The target was an SMI1/KNR4 family protein from Pseudomonadaceae.

Target sequence: MSIYTPDLMAELIPAKGAAGFEIGEGFDSILKRVGFVEWHDKDSTLDEKLSSNTGWIGVKSRCGLPGGPCTLVQSLIYMNDVICLEFEESLRLYRVDVGKGYGGSFFGVRPGDDLRNLEGAGFGILFNDMDDDFLIVKDESILAGISFLTDYRASLEDAPDQIIQYISIHDWSLR

Starting minibinder sequence: MKTLGKASSREFAKAKLYILEKLGDKEYSLEELIEIVEEYSKKKNQPIKLVEADENNRPIKLEINGRVFEYAN

All structures and binding outcomes described here were computed rather than measured.

## Step 1: Ser9 to Leu

Ser9, in the binder's first helix, lay against target Val59 and Gln74 and hydrogen-bonded to Ser61 and the Val73 backbone. Replacing it with Leu likely disfavored complex formation by a large margin, so the starting design remained the parent, the design to beat. Leucine touched more of the target but lacked serine's hydrogen bonds, and binder Arg10 lost its links to target Ser75 and Glu86. The larger side chain probably crowded the helix.

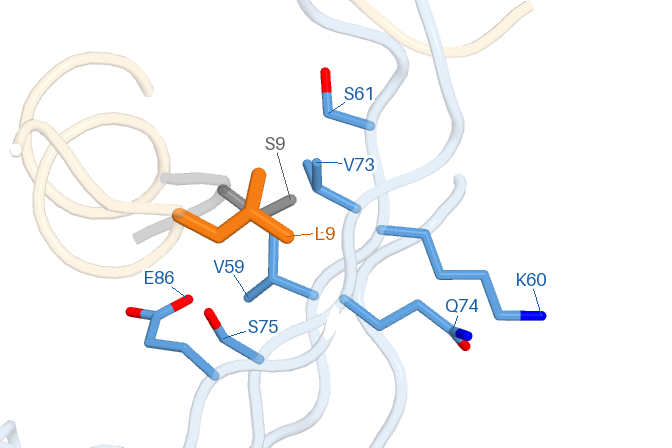
Ser9 to Leu near target Val59, Ser61 and Gln74, with the old side chain gray, the new one orange and target residues blue. Dashes in these pictures mark polar contacts in a single prediction; the text counts only contacts that most of the models share.

## Step 2: Ser8 to Tyr, Lys44 to Trp

Binder Ser8, in the opening loop, hydrogen-bonded to target Glu86, while Lys44, in the second helix, grazed target Arg153. All told, the variant with Tyr8 and Trp44 was predicted to bind about the same, and the parent stayed. Tyr8 found no lasting partner, and Trp44 only brushed target Arg153 and Gln165. Serine's hydrogen bond thus seemed dispensable in this pairing.

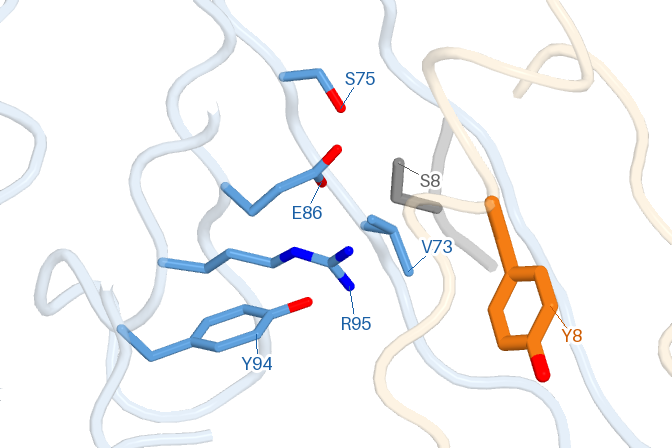
Ser8 to Tyr near target Glu86, Tyr94 and Arg95.

## Step 3: Leu20 to Tyr, Phe69 to Tyr

Leu20, in the binder's first helix, touched target Asp47, and Phe69, in its third strand, touched target Cys63. With tyrosine at both positions, the binder was predicted to bind more weakly than the parent and was dropped. Tyr69 added contact with target Val73, but Tyr20 merely skimmed Thr45, and binder Glu11 lost its salt bridge to target Arg95. Either replacement could have been responsible.

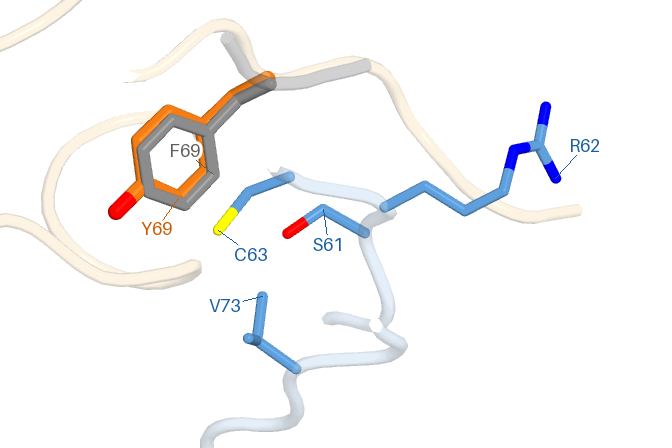
Phe69 to Tyr near target Cys63 and Val73.

## Step 4: Ser9 to Arg

Binder Ser9, hydrogen-bonded to target Ser61 and Val73, was next replaced with Arg. This likely disfavored complex formation severely, and it was discarded. No reliable binding arrangement emerged. A long, charged side chain presumably could not fit where serine had nestled against target Val59.

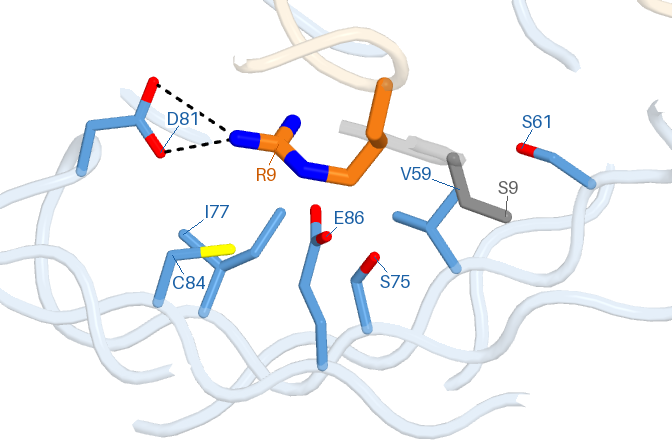
Ser9 to Arg with target Val59, Ser61, Asp81 and Glu86.

## Step 5: Phe69 to Arg, Glu70 to Arg

In the binder's third strand, Phe69 rested on target Cys63, and Glu70 held target Arg62 through both backbone pairing and a salt bridge. All told, the double arginine variant was predicted to bind far more weakly and was rejected. It could not be placed on the target with confidence. Repulsion from target Arg62 or loss of the aromatic ring could have contributed.

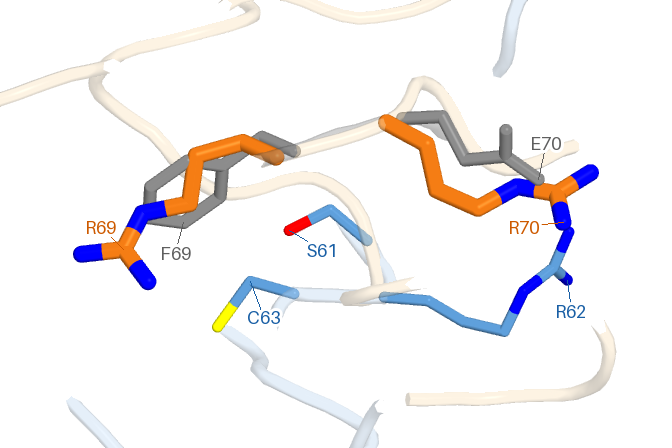
Phe69 to Arg and Glu70 to Arg, laid onto the parent's pose beside target Ser61, Arg62 and Cys63.

## Step 6: Glu70 to Trp

Binder Glu70, the salt-bridge partner of target Arg62, was replaced with Trp alone. This binder was predicted to bind about as strongly as the parent, which was retained. Tryptophan preserved the backbone pairing and lay against target Arg62, Cys63 and Cys70. Its broad ring may have made up for the lost charge pair.

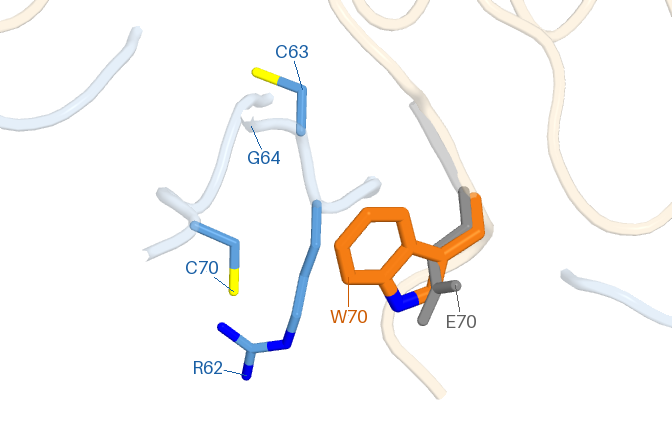
Glu70 to Trp near target Arg62, Cys63 and Cys70.

## Step 7: Ser8 to Arg, Ala72 to Met

Binder Ser8 bonded to target Glu86. Ala72, just past the binder's third strand, sat against target Lys60 and Ser61 and made backbone bonds to Lys60 and Arg62. Introducing Arg8 and Met72 likely disfavored complex formation greatly, and neither was kept. No dependable complex was found. Arg8 may have been repelled by target Arg95, or Met72 may have crowded the strand pairing.

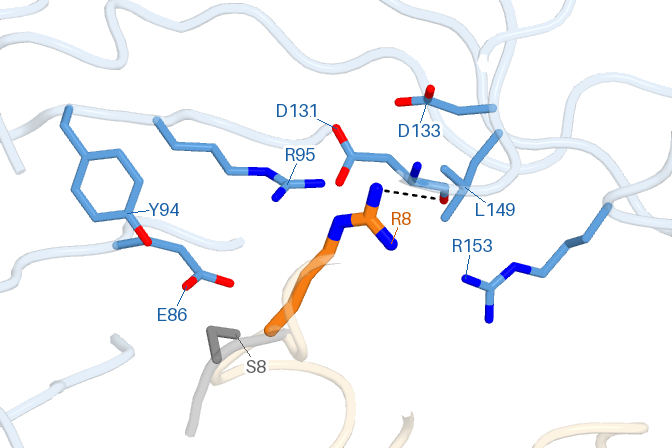
Ser8 to Arg near target Glu86, Arg95 and Asp131.

## Step 8: Glu63 to Leu

Glu63, in the binder's second strand, made only glancing contact with target Pro66. All told, the Leu63 variant was expected to bind much as before, so the parent stood. Leucine's contact with the proline was equally faint. The position was probably too peripheral for a hydrophobic side chain to bury useful surface.

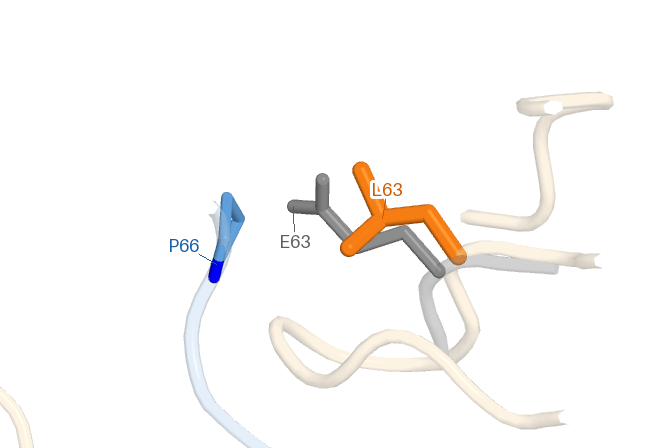
Glu63 to Leu beside target Pro66.

## Step 9: Ser9 to Tyr

Binder Ser9, tucked against target Val59 and Gln74, was replaced with Tyr. This binder was predicted to bind far more weakly than the parent and was set aside. The ring reached target Ser75, Ile77 and Cys84, and its hydroxyl found Asp81. However, the whole binder shifted, and its Lys6 lost target Asp133 and Trp172. Bulk at position 9 apparently displaced the original fit.

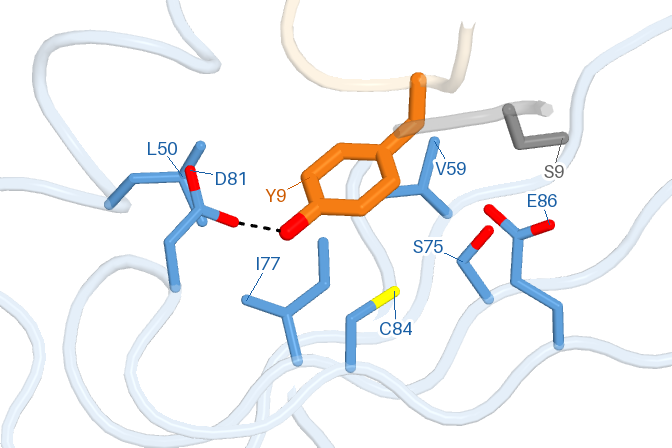
Ser9 to Tyr among target Ser75, Ile77, Asp81 and Cys84.

## Step 10: Lys6 to Arg

Lys6, in the binder's opening loop, touched target Trp172, formed salt bridges with Asp131 and Asp133, and hydrogen-bonded to Ser147 and, through its backbone, Arg95. Replacing it with Arg likely left complex formation essentially unaffected, and the parent was unchanged. Arginine kept the Trp172 contact and Asp133 bridge and reached target Leu149. It lost the Asp131 bridge and Ser147 bond and approached the like-charged Arg95, so gains and losses plausibly cancelled.

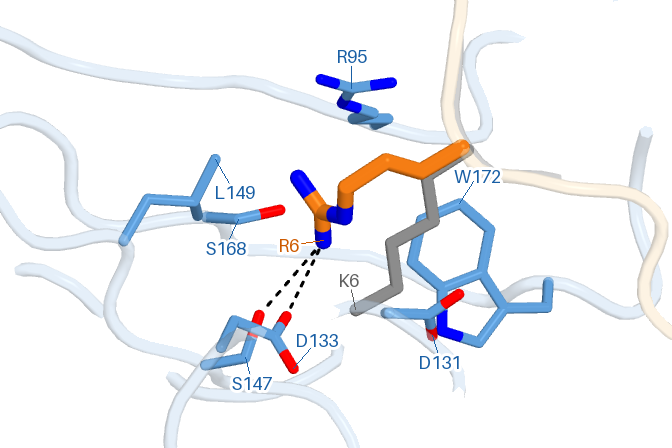
Lys6 to Arg near target Arg95, Asp131, Asp133 and Trp172.

## Step 11: Ser9 to Ala, Leu17 to Ser

Both replacements fell in the binder's first helix, where Ser9 bonded to target Ser61 and Val73 and Leu17 leaned on target Asp47. All told, the variant with Ala9 and Ser17 was predicted to bind more strongly, and it became the parent.

Ala9 fitted against target Val59, Val73 and Gln74 without serine's hydrogen bonds. Ser17 touched target Thr45 and bonded to the Leu46 backbone, while binder Ala13 gained contact with Leu46. Smaller side chains may have let the helix settle closer, although neither replacement could be credited alone.

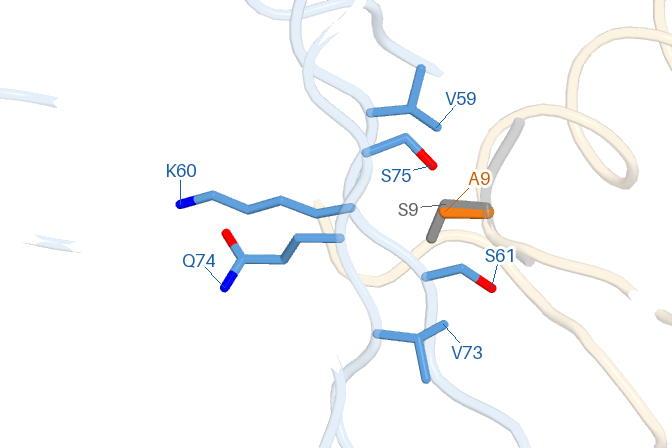
Ser9 to Ala against target Val59, Val73 and Gln74.

## Step 12: Ser8 to Lys, Asn73 to Arg

Binder Ser8 touched and bonded to target Glu86, and the terminal Asn73 bonded to the backbone of target His40. With Lys8 and Arg73, the binder was predicted to bind far more weakly than the parent and was abandoned. Its placement was unreliable. As in step 7, positive charge at position 8 may have suited the surroundings of target Arg95 poorly, but a second replacement again clouded the cause.

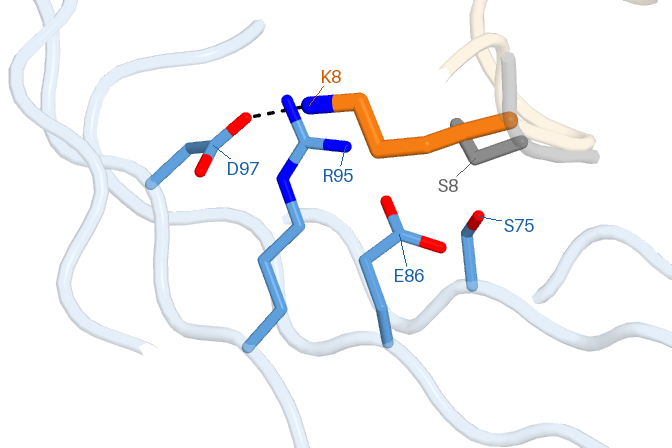
Ser8 to Lys near target Glu86, Arg95 and Asp97.

## Step 13: Ala72 to Trp

Binder Ala72 paired its backbone with target Lys60 and also touched Ser61 and Arg62. Replacing it with Trp likely disfavored complex formation, so alanine stayed. Tryptophan touched only Lys60, and the backbone pairing there vanished. Binder Arg67 also lost contact with target Cys63 and Gly64, suggesting that the bulky ring disturbed the strand's seating.

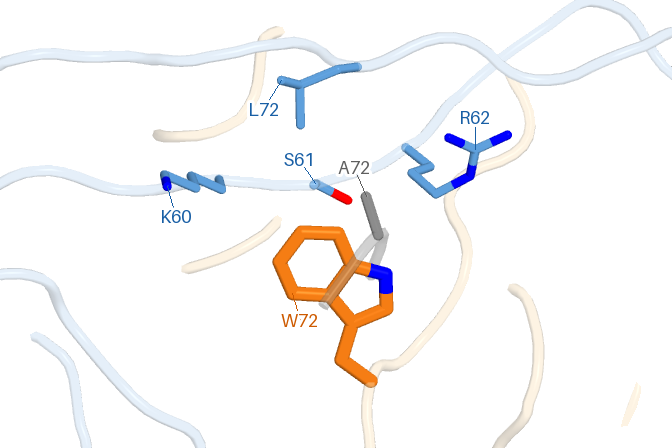
Ala72 to Trp near target Lys60, Ser61 and Arg62, with the old binder laid onto the new pose.

## Step 14: Lys2 to Arg, Glu70 to Tyr

Lys2, near the binder's N-terminus, had no stable partner, while Glu70 made backbone bonds to target Ser61 and Arg62. All told, the variant with Arg2 and Tyr70 was expected to bind more weakly and was not adopted. Arg2 scarcely reached target Met130. Tyr70 touched target Arg62, Cys63 and Cys70 but lost the Ser61 bond. Tryptophan had made similar contacts harmlessly in the earlier parent, so the contacts did not clearly explain the decline.

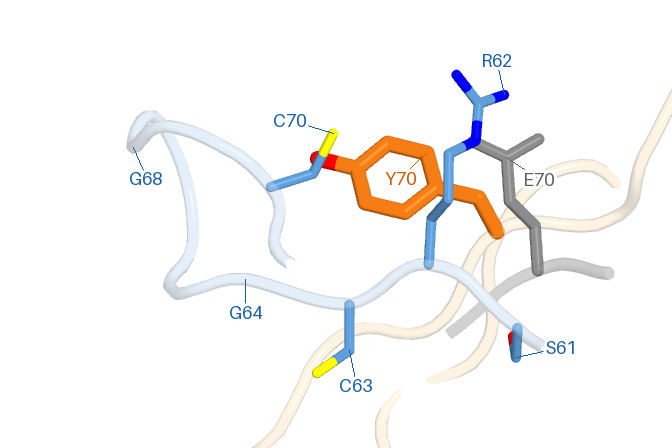
Glu70 to Tyr near target Arg62, Cys63 and Cys70.

## Step 15: Ala13 to Pro, Glu70 to Val

Ala13, within the binder's first helix, rested against target Leu46 and Val59, and Glu70 paired with the target strand at Arg62. The binder carrying Pro13 and Val70 was predicted to bind far more weakly than the parent, which stayed. No credible binding mode appeared. Proline lacks the amide hydrogen that a helix needs, making it the likelier culprit, though valine was not tested separately.

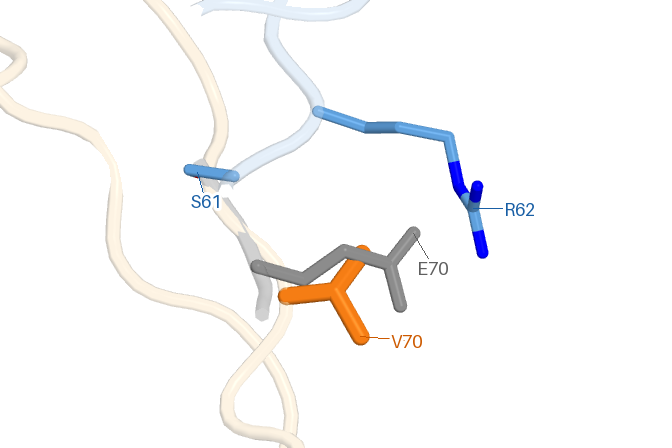
Glu70 to Val, laid onto the parent's pose beside target Ser61 and Arg62.

## Step 16: Gln46 to Ile

Gln46, in the loop after the binder's second helix, lay against target Arg153. Replacing it with Ile likely left complex formation about the same, and it was not carried forward. Isoleucine touched the same arginine, suggesting that this contact did not depend on glutamine's polar amide.

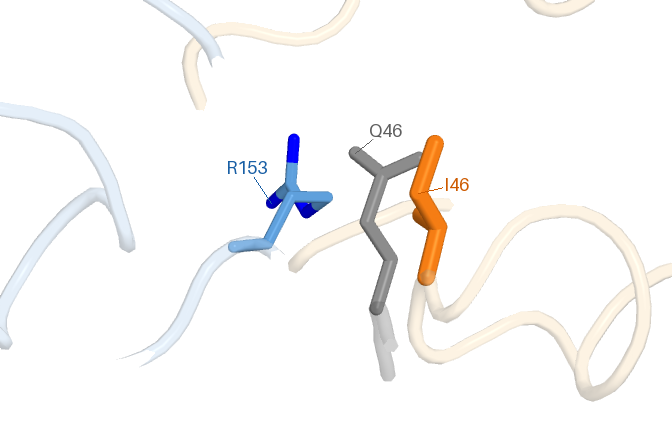
Gln46 to Ile beside target Arg153.

## Step 17: Lys16 to Arg

Lys16, in the binder's first helix, had no persistent contact with the target. All told, the Arg16 variant was predicted to bind more strongly, and it became the parent. Arginine lay along target Lys42 and hydrogen-bonded to the backbones of Lys42 and Ser44. The charge was unchanged, so the gain probably came from the guanidinium group, whose reach and spread of donors suit the carbonyls of a loop.

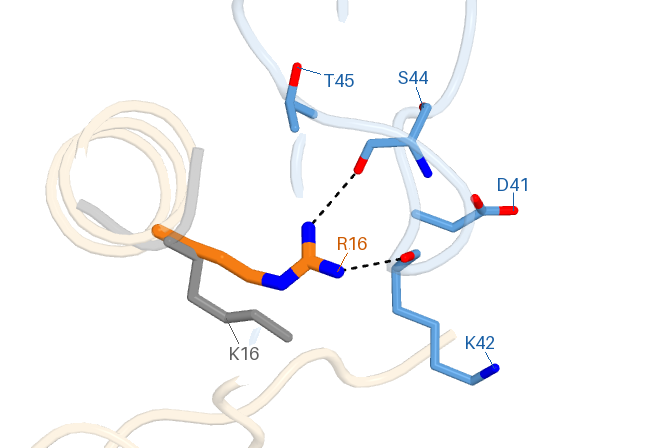
Lys16 to Arg beside target Asp41, Lys42, Ser44 and Thr45.

## Step 18: Arg67 to Ala, Glu70 to Ala

In the binder's third strand, Arg67 covered target Cys63 and Gly64 and formed a salt bridge with Glu88, while Glu70 lay against target Arg62. With alanine at both positions, the binder was predicted to bind far more weakly than the parent and was rejected. Ala70 kept its backbone bonds but lost its packing against Arg62. Ala67 hardly reached the target, and the salt bridge was gone. Backbone pairing apparently needed side-chain support from one or both positions.

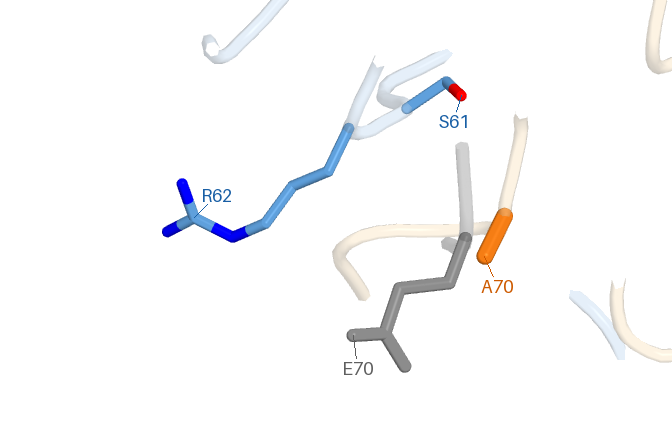
Glu70 to Ala beside target Ser61 and Arg62.

## The final design

The best design combined Ser9 to Ala, Lys16 to Arg and Leu17 to Ser. Its modelled interface was confident, and it was predicted to bind far more strongly than the starting design.

Final sequence: MKTLGKASAREFAKARSYILEKLGDKEYSLEELIEIVEEYSKKKNQPIKLVEADENNRPIKLEINGRVFEYAN

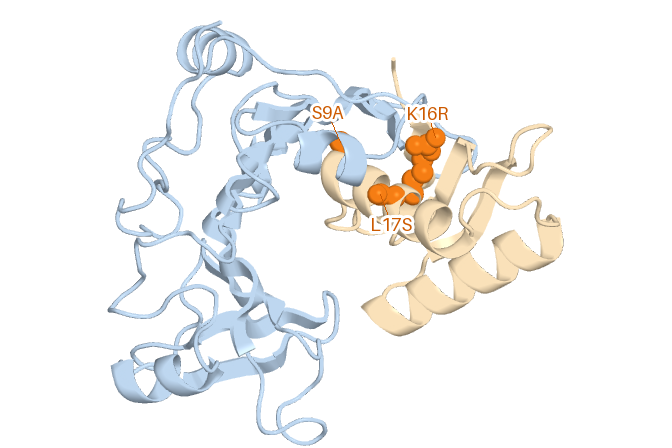
The final complex, with the target pale blue, the binder pale orange and the side chains that differ from the start as orange spheres.

## What the target wanted

Along the binder's first helix, the predictions favored small residues where the fit was close. Position 9, facing target Val59, Val73 and Gln74, accepted Ser or Ala but not Leu, Arg or Tyr. Ala13 and Ser17, which finally bonded to target Asp47, completed this face, and Arg16 reached the loop backbone at target Lys42 and Ser44. Binder Arg10 and Lys14, never varied, supplied positive charge to target Asp81.

Along the third strand, the predictions favored intact backbone pairing with target Lys60, Arg62 and Gly64, supported by binder Arg67, Phe69, Glu70 and a small Ala72. Trp was tolerated at position 70 in the starting design. In the opening loop, either Lys or Arg suited position 6, beside target Asp131 and Trp172.

The clearest things to avoid were bulky side chains at binder positions 9 and 72. Paired replacements also cautioned against proline at 13, positive charge at 8, 69 or 70, and trimming 67 and 70 together. Added hydrophobicity at positions 46 and 63 brought no predicted gain.